Researcher: The target is a MoaD/ThiS family protein from Gammaproteobacteria: MPKVKITSNLHRFFPILADDNLNLAGQSVSEVIQNIEKLAPGFTNYIMDERGAVRRHVVICIDEEFIVDRKNLSDKITEANTLYVFQALTGG

The starting binder is a nanobody, numbered sequentially along its chain: QVQLVESGGGLVQAGGSLRLSCAASGRTESIFFMGWFRQAPGKERESVAAIGRPGTILHYADSVKGRFTISRDNSKNTVYLQMNSLKPEDTAVYYCAALVARGGSSSDYQFYWGQGTQVTVSS

Computed backbone of the complex, before any changes:
């Protein structure tokens, strides 16, 4: 299962996501995000817009690369990868 | 804490070029990636290009591929954005950004931002 790292500002809303050893199933970004949502209901409201696309201020990376498909989240992910989900918010 | 200072913005004719620079100082050893975002009036801030450790290119927005090049001088903790074949739709405030892994927590990442530099491309 790929490792998952979530921006720390979401940990206050979703403490279960603060685990340093968070691993979730999925072969695509979409599948992993859906499994994050199951673990932490309401998560996708912070990450996705009303059309189901990734919000423009949200950064999703697989290891050291940004994802390509921000609309359908079809980028492939393997158990050797780490998925990062960050909010690019001002004021930090 | 990380501080970012941008430079290189300005007014240029369509088809012209500009080179943006962003120098990082402070706790730069904790930077996960650096990059450029831009924001045009009335629009959301969007990613343009990013470069990570050890300087591998991570991302270019589709709208700038083939025209913009991100590069990094690791000895100076400075990233550059070479912008060629500029178009009026590239007009925006360009922000340097650094995603920093803050010490004391393995899951604590935060964006730091420069003040922005205006790029205006006239037709």
């Amino acid at each position: 299962m790929p490792k998952v790292k979530i921006t720390s500002n979401l940990h206050r809303f979703f403490p279960i996501l603060a685990d340093d050893n968070l691993n979730l199933a999925g072969q695509s970004v979409s599948e992993v995000i859906q499994n994050i949502e199951k673990l932490a209901p309401g998560f996708t409201n912070y990450i996705m817009d009303e059309r189901g696309a990734v919000r423009r201020h949200v950064v999703i990376c697989i290891d050291e690369e940004f994802i390509v498909d921000r609309k359908n989240l079809s980028d492939k992910i393997t158990e050797a990868n780490t998925l990062y989900v960050f909010q690019a918010l001002t004021g930090g | 804490q990380v501080q970012l200072v941008e430079s290189g913005g300005g007014l240029v004719q369509a088809g012209g070029s500009l080179r943006l620079s962003c120098a990082a100082s402070g706790r730069t050893e904790s930077i996960f990636f650096m990059g450029w975002f831009r924001q045009a009036p009335g629009k959301e801030r969007e990613s343009v290009a990013a470069i990570g450790r050890p300087g591998t290119i991570l991302h270019y927005a589709d709208s700038v591929k083939g025209r913009f090049t991100i590069s990094r001088d690791n000895s100076k903790n400075t990233v550059y954005l070479q912008m060629n074949s500029l178009k009026p739709e590239d007009t925006a405030v360009y922000y340097c950004a650094a995603l920093v892994a803050r010490g004391g927590s393995s899951s604590d990442y935060q964006f730091y931002w420069g003040q922005g530099t205006q790029v205006t491309v006239s037709s």

Modeller: Every structure and outcome here is a computed view of the interface, not a laboratory measurement.

Researcher: Is complex formation favoured by F to K at position 32, in the binder's CDR1?

Modeller: It is predicted to be disfavoured. F32 rests against the target's Y84, while the lysine variant cannot be placed reliably. Trading an aromatic contact for a flexible, charged side chain may cost more than this interface can spare. The starting design remains our template, the best so far.

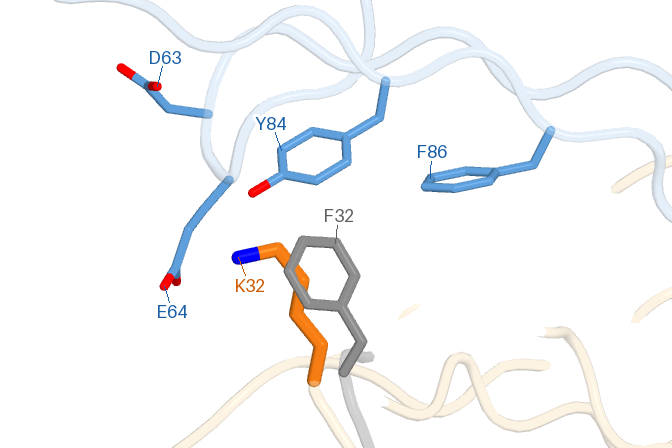
F to K at position 32 near target D63, E64, Y84 and F86, with the old side chain gray, the new one orange and target residues blue. Only one of the repeated predictions is pictured each time, with dashes for its possible hydrogen bonds; the discussion ignores those that don't recur across predictions.

Researcher: Is L to T at position 58, in CDR2, likely to strengthen binding?

Modeller: No, it is predicted to be neutral. Neither residue keeps a lasting contact with the target, which probably explains why a smaller, polar side chain matters so little. The template keeps leucine.

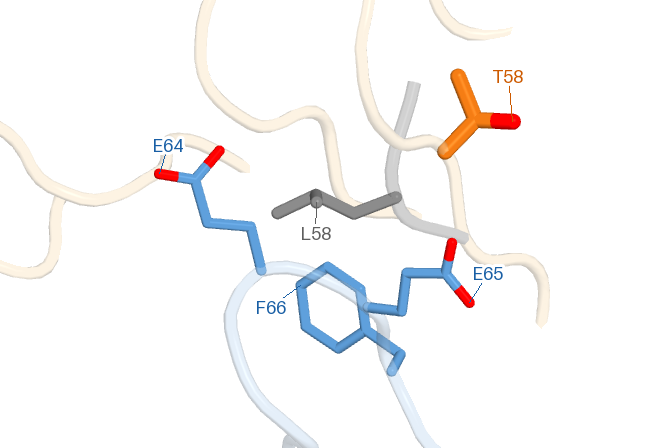
L to T at position 58, with target E64, E65 and F66.

Researcher: How does L to F at position 99, in CDR3, affect recognition?

Modeller: Predicted recognition suffers. L99 lies against the target's F86, and with phenylalanine no dependable binding arrangement emerges. Both are hydrophobic, so the larger, rigid ring may simply fit poorly. Leucine stays.

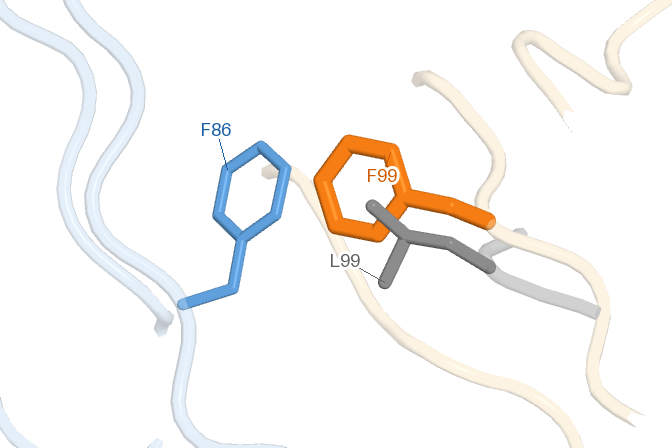
L to F at position 99, with target F86.

Researcher: Will I to N at position 57, in CDR2, let the binder engage more strongly?

Modeller: Yes, more strongly in the prediction. Isoleucine makes no consistent contact. Asparagine hydrogen-bonds to the backbone of target E64 and F66 and sits against E65 and F66. Its amide seems to give this loop a polar partner that a hydrocarbon cannot. This variant becomes the template.

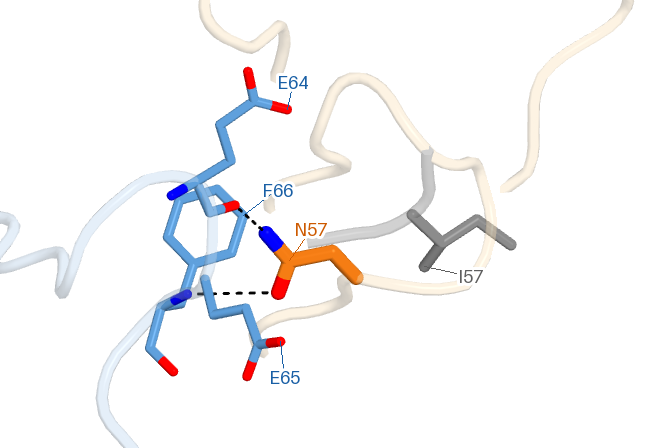
I to N at position 57, with target E64, E65 and F66.

Researcher: Is the complex favoured by F to Y at position 33, N to D at 57 and S to A at 105 together?

Modeller: It is heavily disfavoured in the prediction, with no trustworthy placement. In the template, CDR1's F33 touches target V59, F66 and F86, N57 bonds to the loop backbone, and CDR3's S105 only grazes target D20. A hydroxyl among hydrophobic residues could hurt, as could aspartate beside glutamates, but this variant cannot separate them. None is kept.

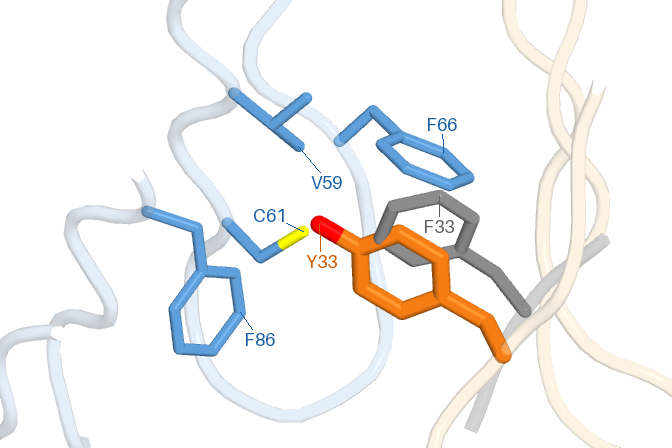
F to Y at position 33, with target V59, C61, F66 and F86.

Researcher: Should S to T at position 106, in CDR3, strengthen binding?

Modeller: No, the expected effect is neutral. Serine brushes target D20, and threonine brushes both K5 and D20, while the binder's framework F37 loses contact with target V59. An extra methyl at the rim appears to offer little, so serine stays.

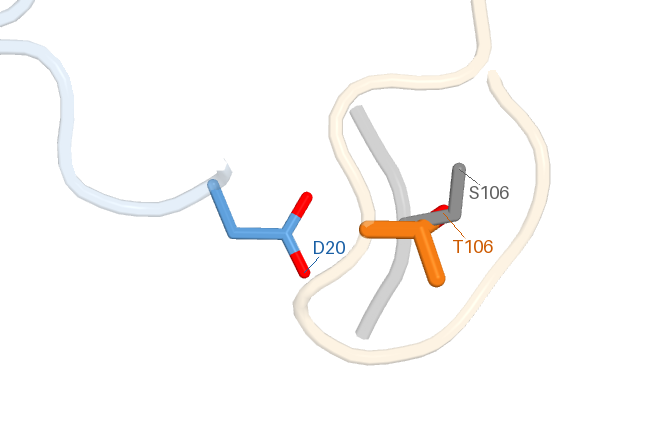
S to T at position 106, with target D20.

Researcher: What happens to recognition with F to L at position 33, I to T at 51 and Y to H at 109?

Modeller: Modelled recognition is essentially the same. L33 keeps target F66 but gives up V59 and F86. CDR3's H109 keeps target F86 but loses Y84, and CDR2's position 51 only skims F66 either way. Meanwhile, binder R53 reaches target E64, and N57 exchanges a hydrogen bond with E64 for one with E65. Those gains may offset the losses. The template is unchanged.

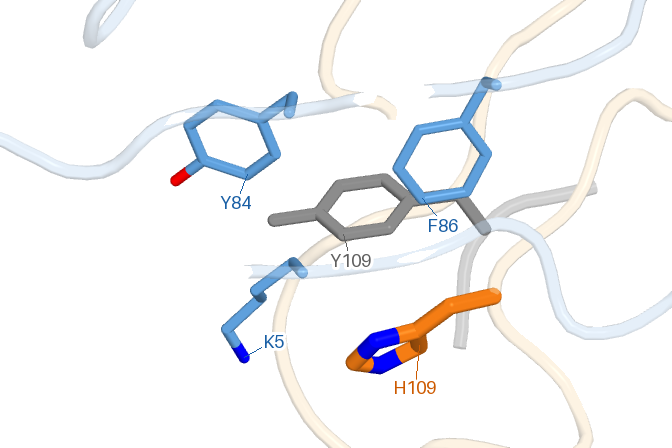
Y to H at position 109, with target K5, Y84 and F86.

Researcher: Will F to Y at position 33, on its own, give stronger engagement?

Modeller: No, predicted engagement is far weaker, and the binder's position becomes uncertain. The only addition is a hydroxyl, which the hydrophobic patch of target V59, F66 and F86 presumably cannot accommodate or satisfy. This edit alone could account for the earlier three-edit loss. Phenylalanine stays.

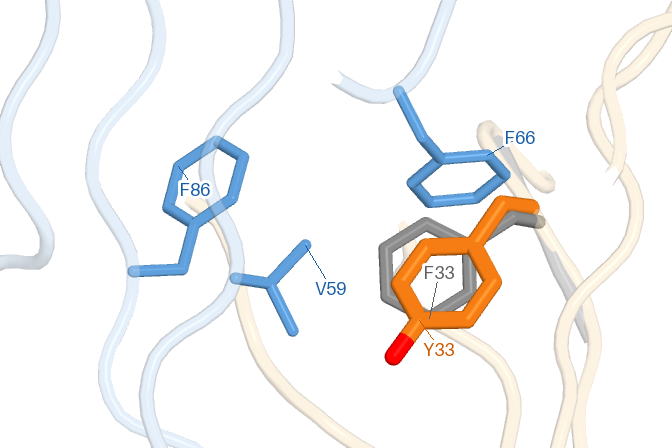
F to Y at position 33, with target V59, F66 and F86.

Researcher: Do S to A at position 105, S to R at 106 and F to I at 111, all in CDR3, favour the complex?

Modeller: The prediction strongly disfavours it and settles on no clear arrangement. Both serines only graze target D20, whereas F111 spreads across F86, Q87 and A88. Losing that broad ring is a plausible cause, though the bulky arginine or the alanine could contribute. All are dropped.

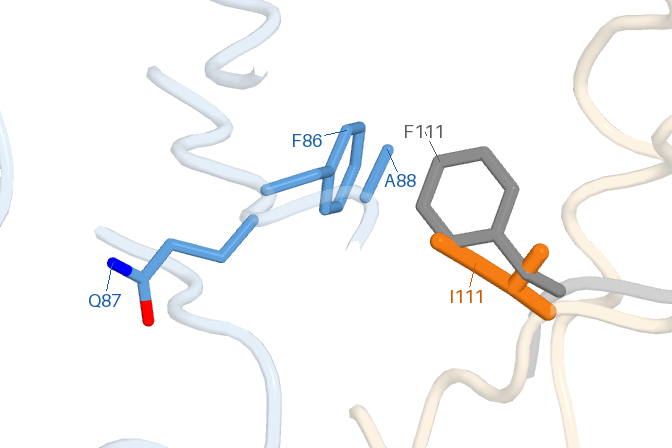
F to I at position 111, with target F86, Q87 and A88.

Researcher: Are F to Y at position 32, F to K at 33 and G to P at 52 likely to strengthen binding?

Modeller: No, they are predicted to weaken it greatly, leaving no credible complex. In this template F32 touches target C61, E64, Y84 and F86, F33 covers its hydrophobic patch, and CDR2's G52 just reaches F66. Lysine would put a charge in that patch and proline would constrain the backbone, but blame cannot be assigned. The template stands.

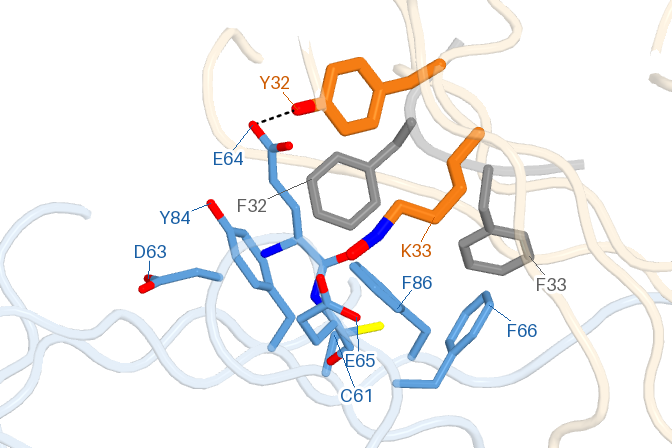
F to Y at position 32 and F to K at 33, with target residues including C61, F66, Y84 and F86.

Researcher: How is recognition affected by F to G at position 33, S to D at 105 and S to F at 107?

Modeller: It suffers badly in the prediction, and the binder finds no reliable seat. Glycine removes the ring touching target V59, F66 and F86. The CDR3 serines lie lightly against target D20, with S107 also near K5, so aspartate might be repelled and phenylalanine crowded. Any could contribute, and none is retained.

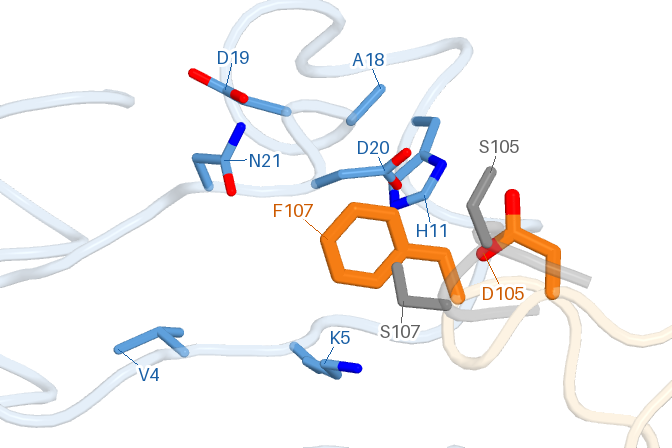
S to D at position 105 and S to F at 107, with target residues including K5, D19 and D20.

Researcher: Will S to N at position 106 make the binder engage more strongly?

Modeller: No, predicted engagement is about as strong. Where serine hardly meets target D20, asparagine hydrogen-bonds to its backbone and to K5, against which it also rests. Binder P54 gains contact with target E64 too. The added contacts don't explain the flat result, though exposed hydrogen bonds often merely replace bonds to water. Serine stays.

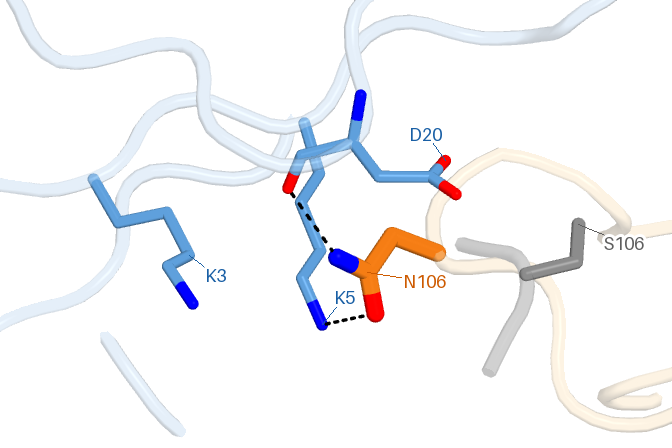
S to N at position 106, with target K3, K5 and D20.

Researcher: Is complex formation favoured by G to M at position 52?

Modeller: It is strongly favoured in the prediction. Glycine scarcely reaches target F66, while methionine nestles against C61, E64, E65 and F66, probably filling vacant space with its flexible hydrophobic chain. Elsewhere, binder P54 meets target E64, D108 hydrogen-bonds to S8 and Y109 touches K5. Binder F32 loses target E64, F37 loses V59, and N57 loses its bond to E64. This is the new template.

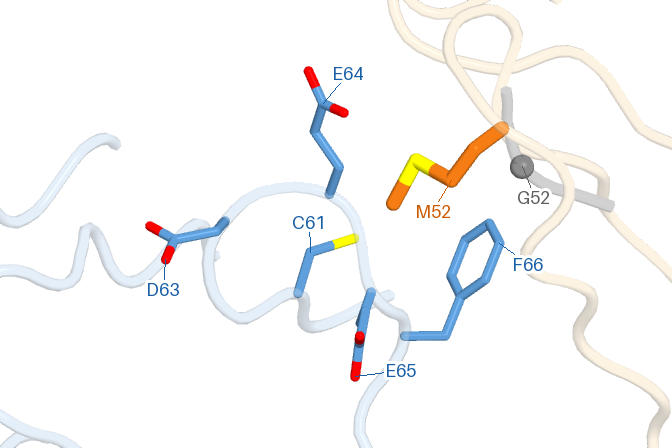
G to M at position 52, with target C61, D63, E64, E65 and F66.

Researcher: On this template, is F to K at position 32 likely to strengthen binding?

Modeller: No, here it is predicted to be neutral. Lysine preserves phenylalanine's contacts with target Y84 and F86 and adds a hydrogen bond to the D63 backbone, while binder F33 gains target C61. The same edit hurt the starting design, so N57 and M52 may now anchor the binder well enough to tolerate it. The template keeps F32.

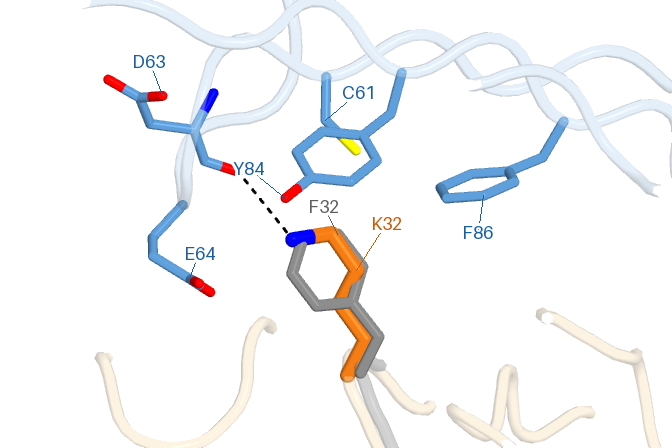
F to K at position 32, with target C61, D63, E64, Y84 and F86.

Researcher: What do F to L at position 32, L to D at 99 and R to T at 102 do to recognition?

Modeller: Predicted recognition drops sharply, with no convincing placement. Binder F32 and L99 both touch target F86, with F32 also on Y84, whereas CDR3's R102 has no stable contact. Aspartate against an aromatic surface is my main suspect, but it is not isolated. None carries forward.

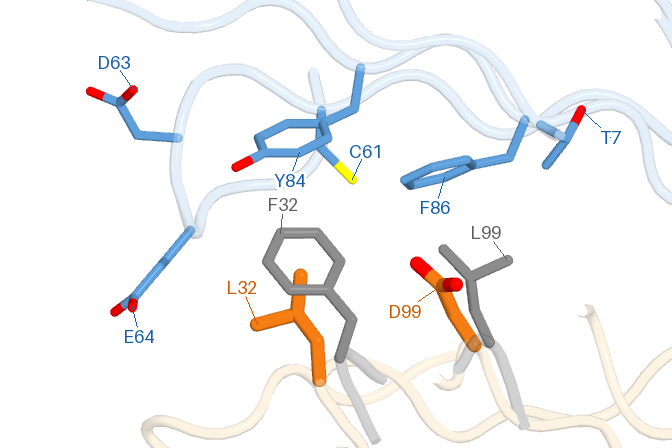
F to L at position 32 and L to D at 99, laid onto the template's pose, with target residues including Y84 and F86.

Researcher: Will F to D at position 33, N to R at 57 and S to H at 107 give stronger engagement?

Modeller: No, it is expected to be much weaker, and the pose is unresolved. Aspartate replaces the ring on the hydrophobic patch. The other edits replace N57, bonded to the target's F66 backbone, and S107, now bonded to target D20. Several useful contacts are disturbed at once, so the cause is uncertain. The template holds.

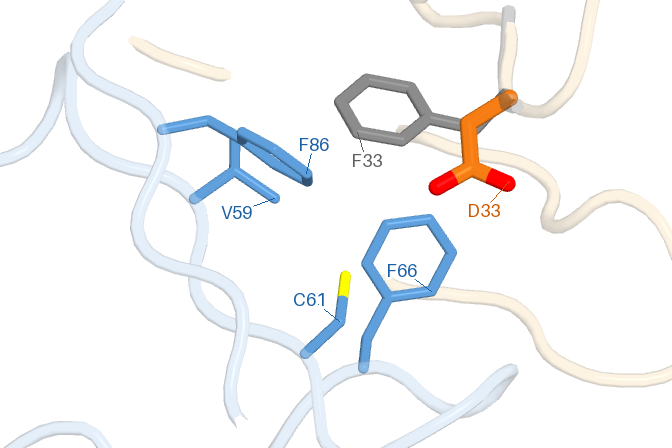
F to D at position 33, laid onto the template's pose, with target V59, C61, F66 and F86.

Researcher: Is the complex favoured by F to K at position 32, G to S at 55 and L to V at 99?

Modeller: Yes, it is predicted to be favoured. K32 again touches target Y84 and F86 and bonds to the D63 backbone. In CDR2, S55 hydrogen-bonds to the target's E64 backbone, where glycine had no lasting contact. V99 retains leucine's contact with F86, and binder S106 gains hydrogen bonds to target K5. Since K32 alone was neutral, the gain probably involves S55, V99 or the combination. All three edits are kept.

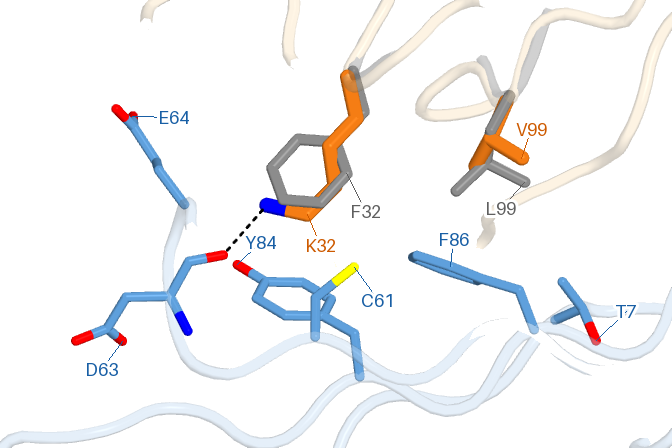
F to K at position 32 and L to V at 99, with target residues including D63, Y84 and F86.

Researcher: Which design is best overall?

Modeller: That last variant, carrying K32, M52, S55, N57 and V99. It is predicted to bind far better than the start, with a confidently modelled interface: QVQLVESGGGLVQAGGSLRLSCAASGRTESIKFMGWFRQAPGKERESVAAIMRPSTNLHYADSVKGRFTISRDNSKNTVYLQMNSLKPEDTAVYYCAAVVARGGSSSDYQFYWGQGTQVTVSS

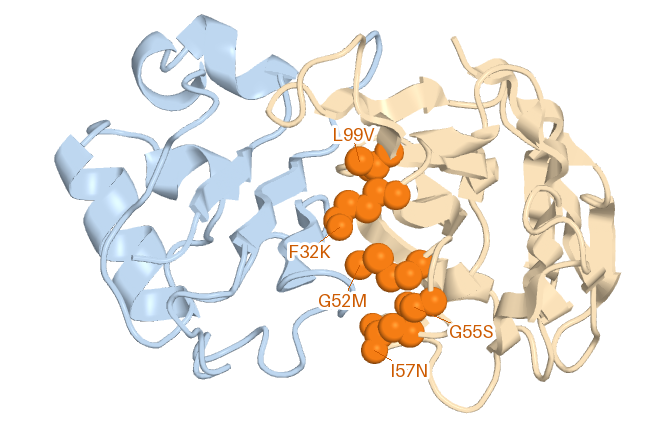
The final complex, with the target pale blue, the binder pale orange and side chains that differ from the start as orange spheres.

Researcher: What does this target want from a binder?

Modeller: The predictions favour hydrophobic cover over target V59, C61, F66 and F86. That means phenylalanine at binder position 33, although leucine passed in one combination, methionine at 52, and a modest aliphatic residue at 99. Binder Y109, F111 and W113 extend that cover from target Y84 to A88, though none was varied alone.

Around this core, they favour hydrogen bonds to the target's backbone from D63 to F66, supplied by binder N57, S55 and K32, with that lysine tolerated only after CDR2 improved. Binder S106 and S107 bond to target K5 and D20, and framework E44 and E46 form salt bridges with target R55 and R56.

They argue against tyrosine at 33 and phenylalanine at 99 and, less certainly, against a charge at either position or glycine at 33. The single edits at 58 and 106 bring no predicted gain.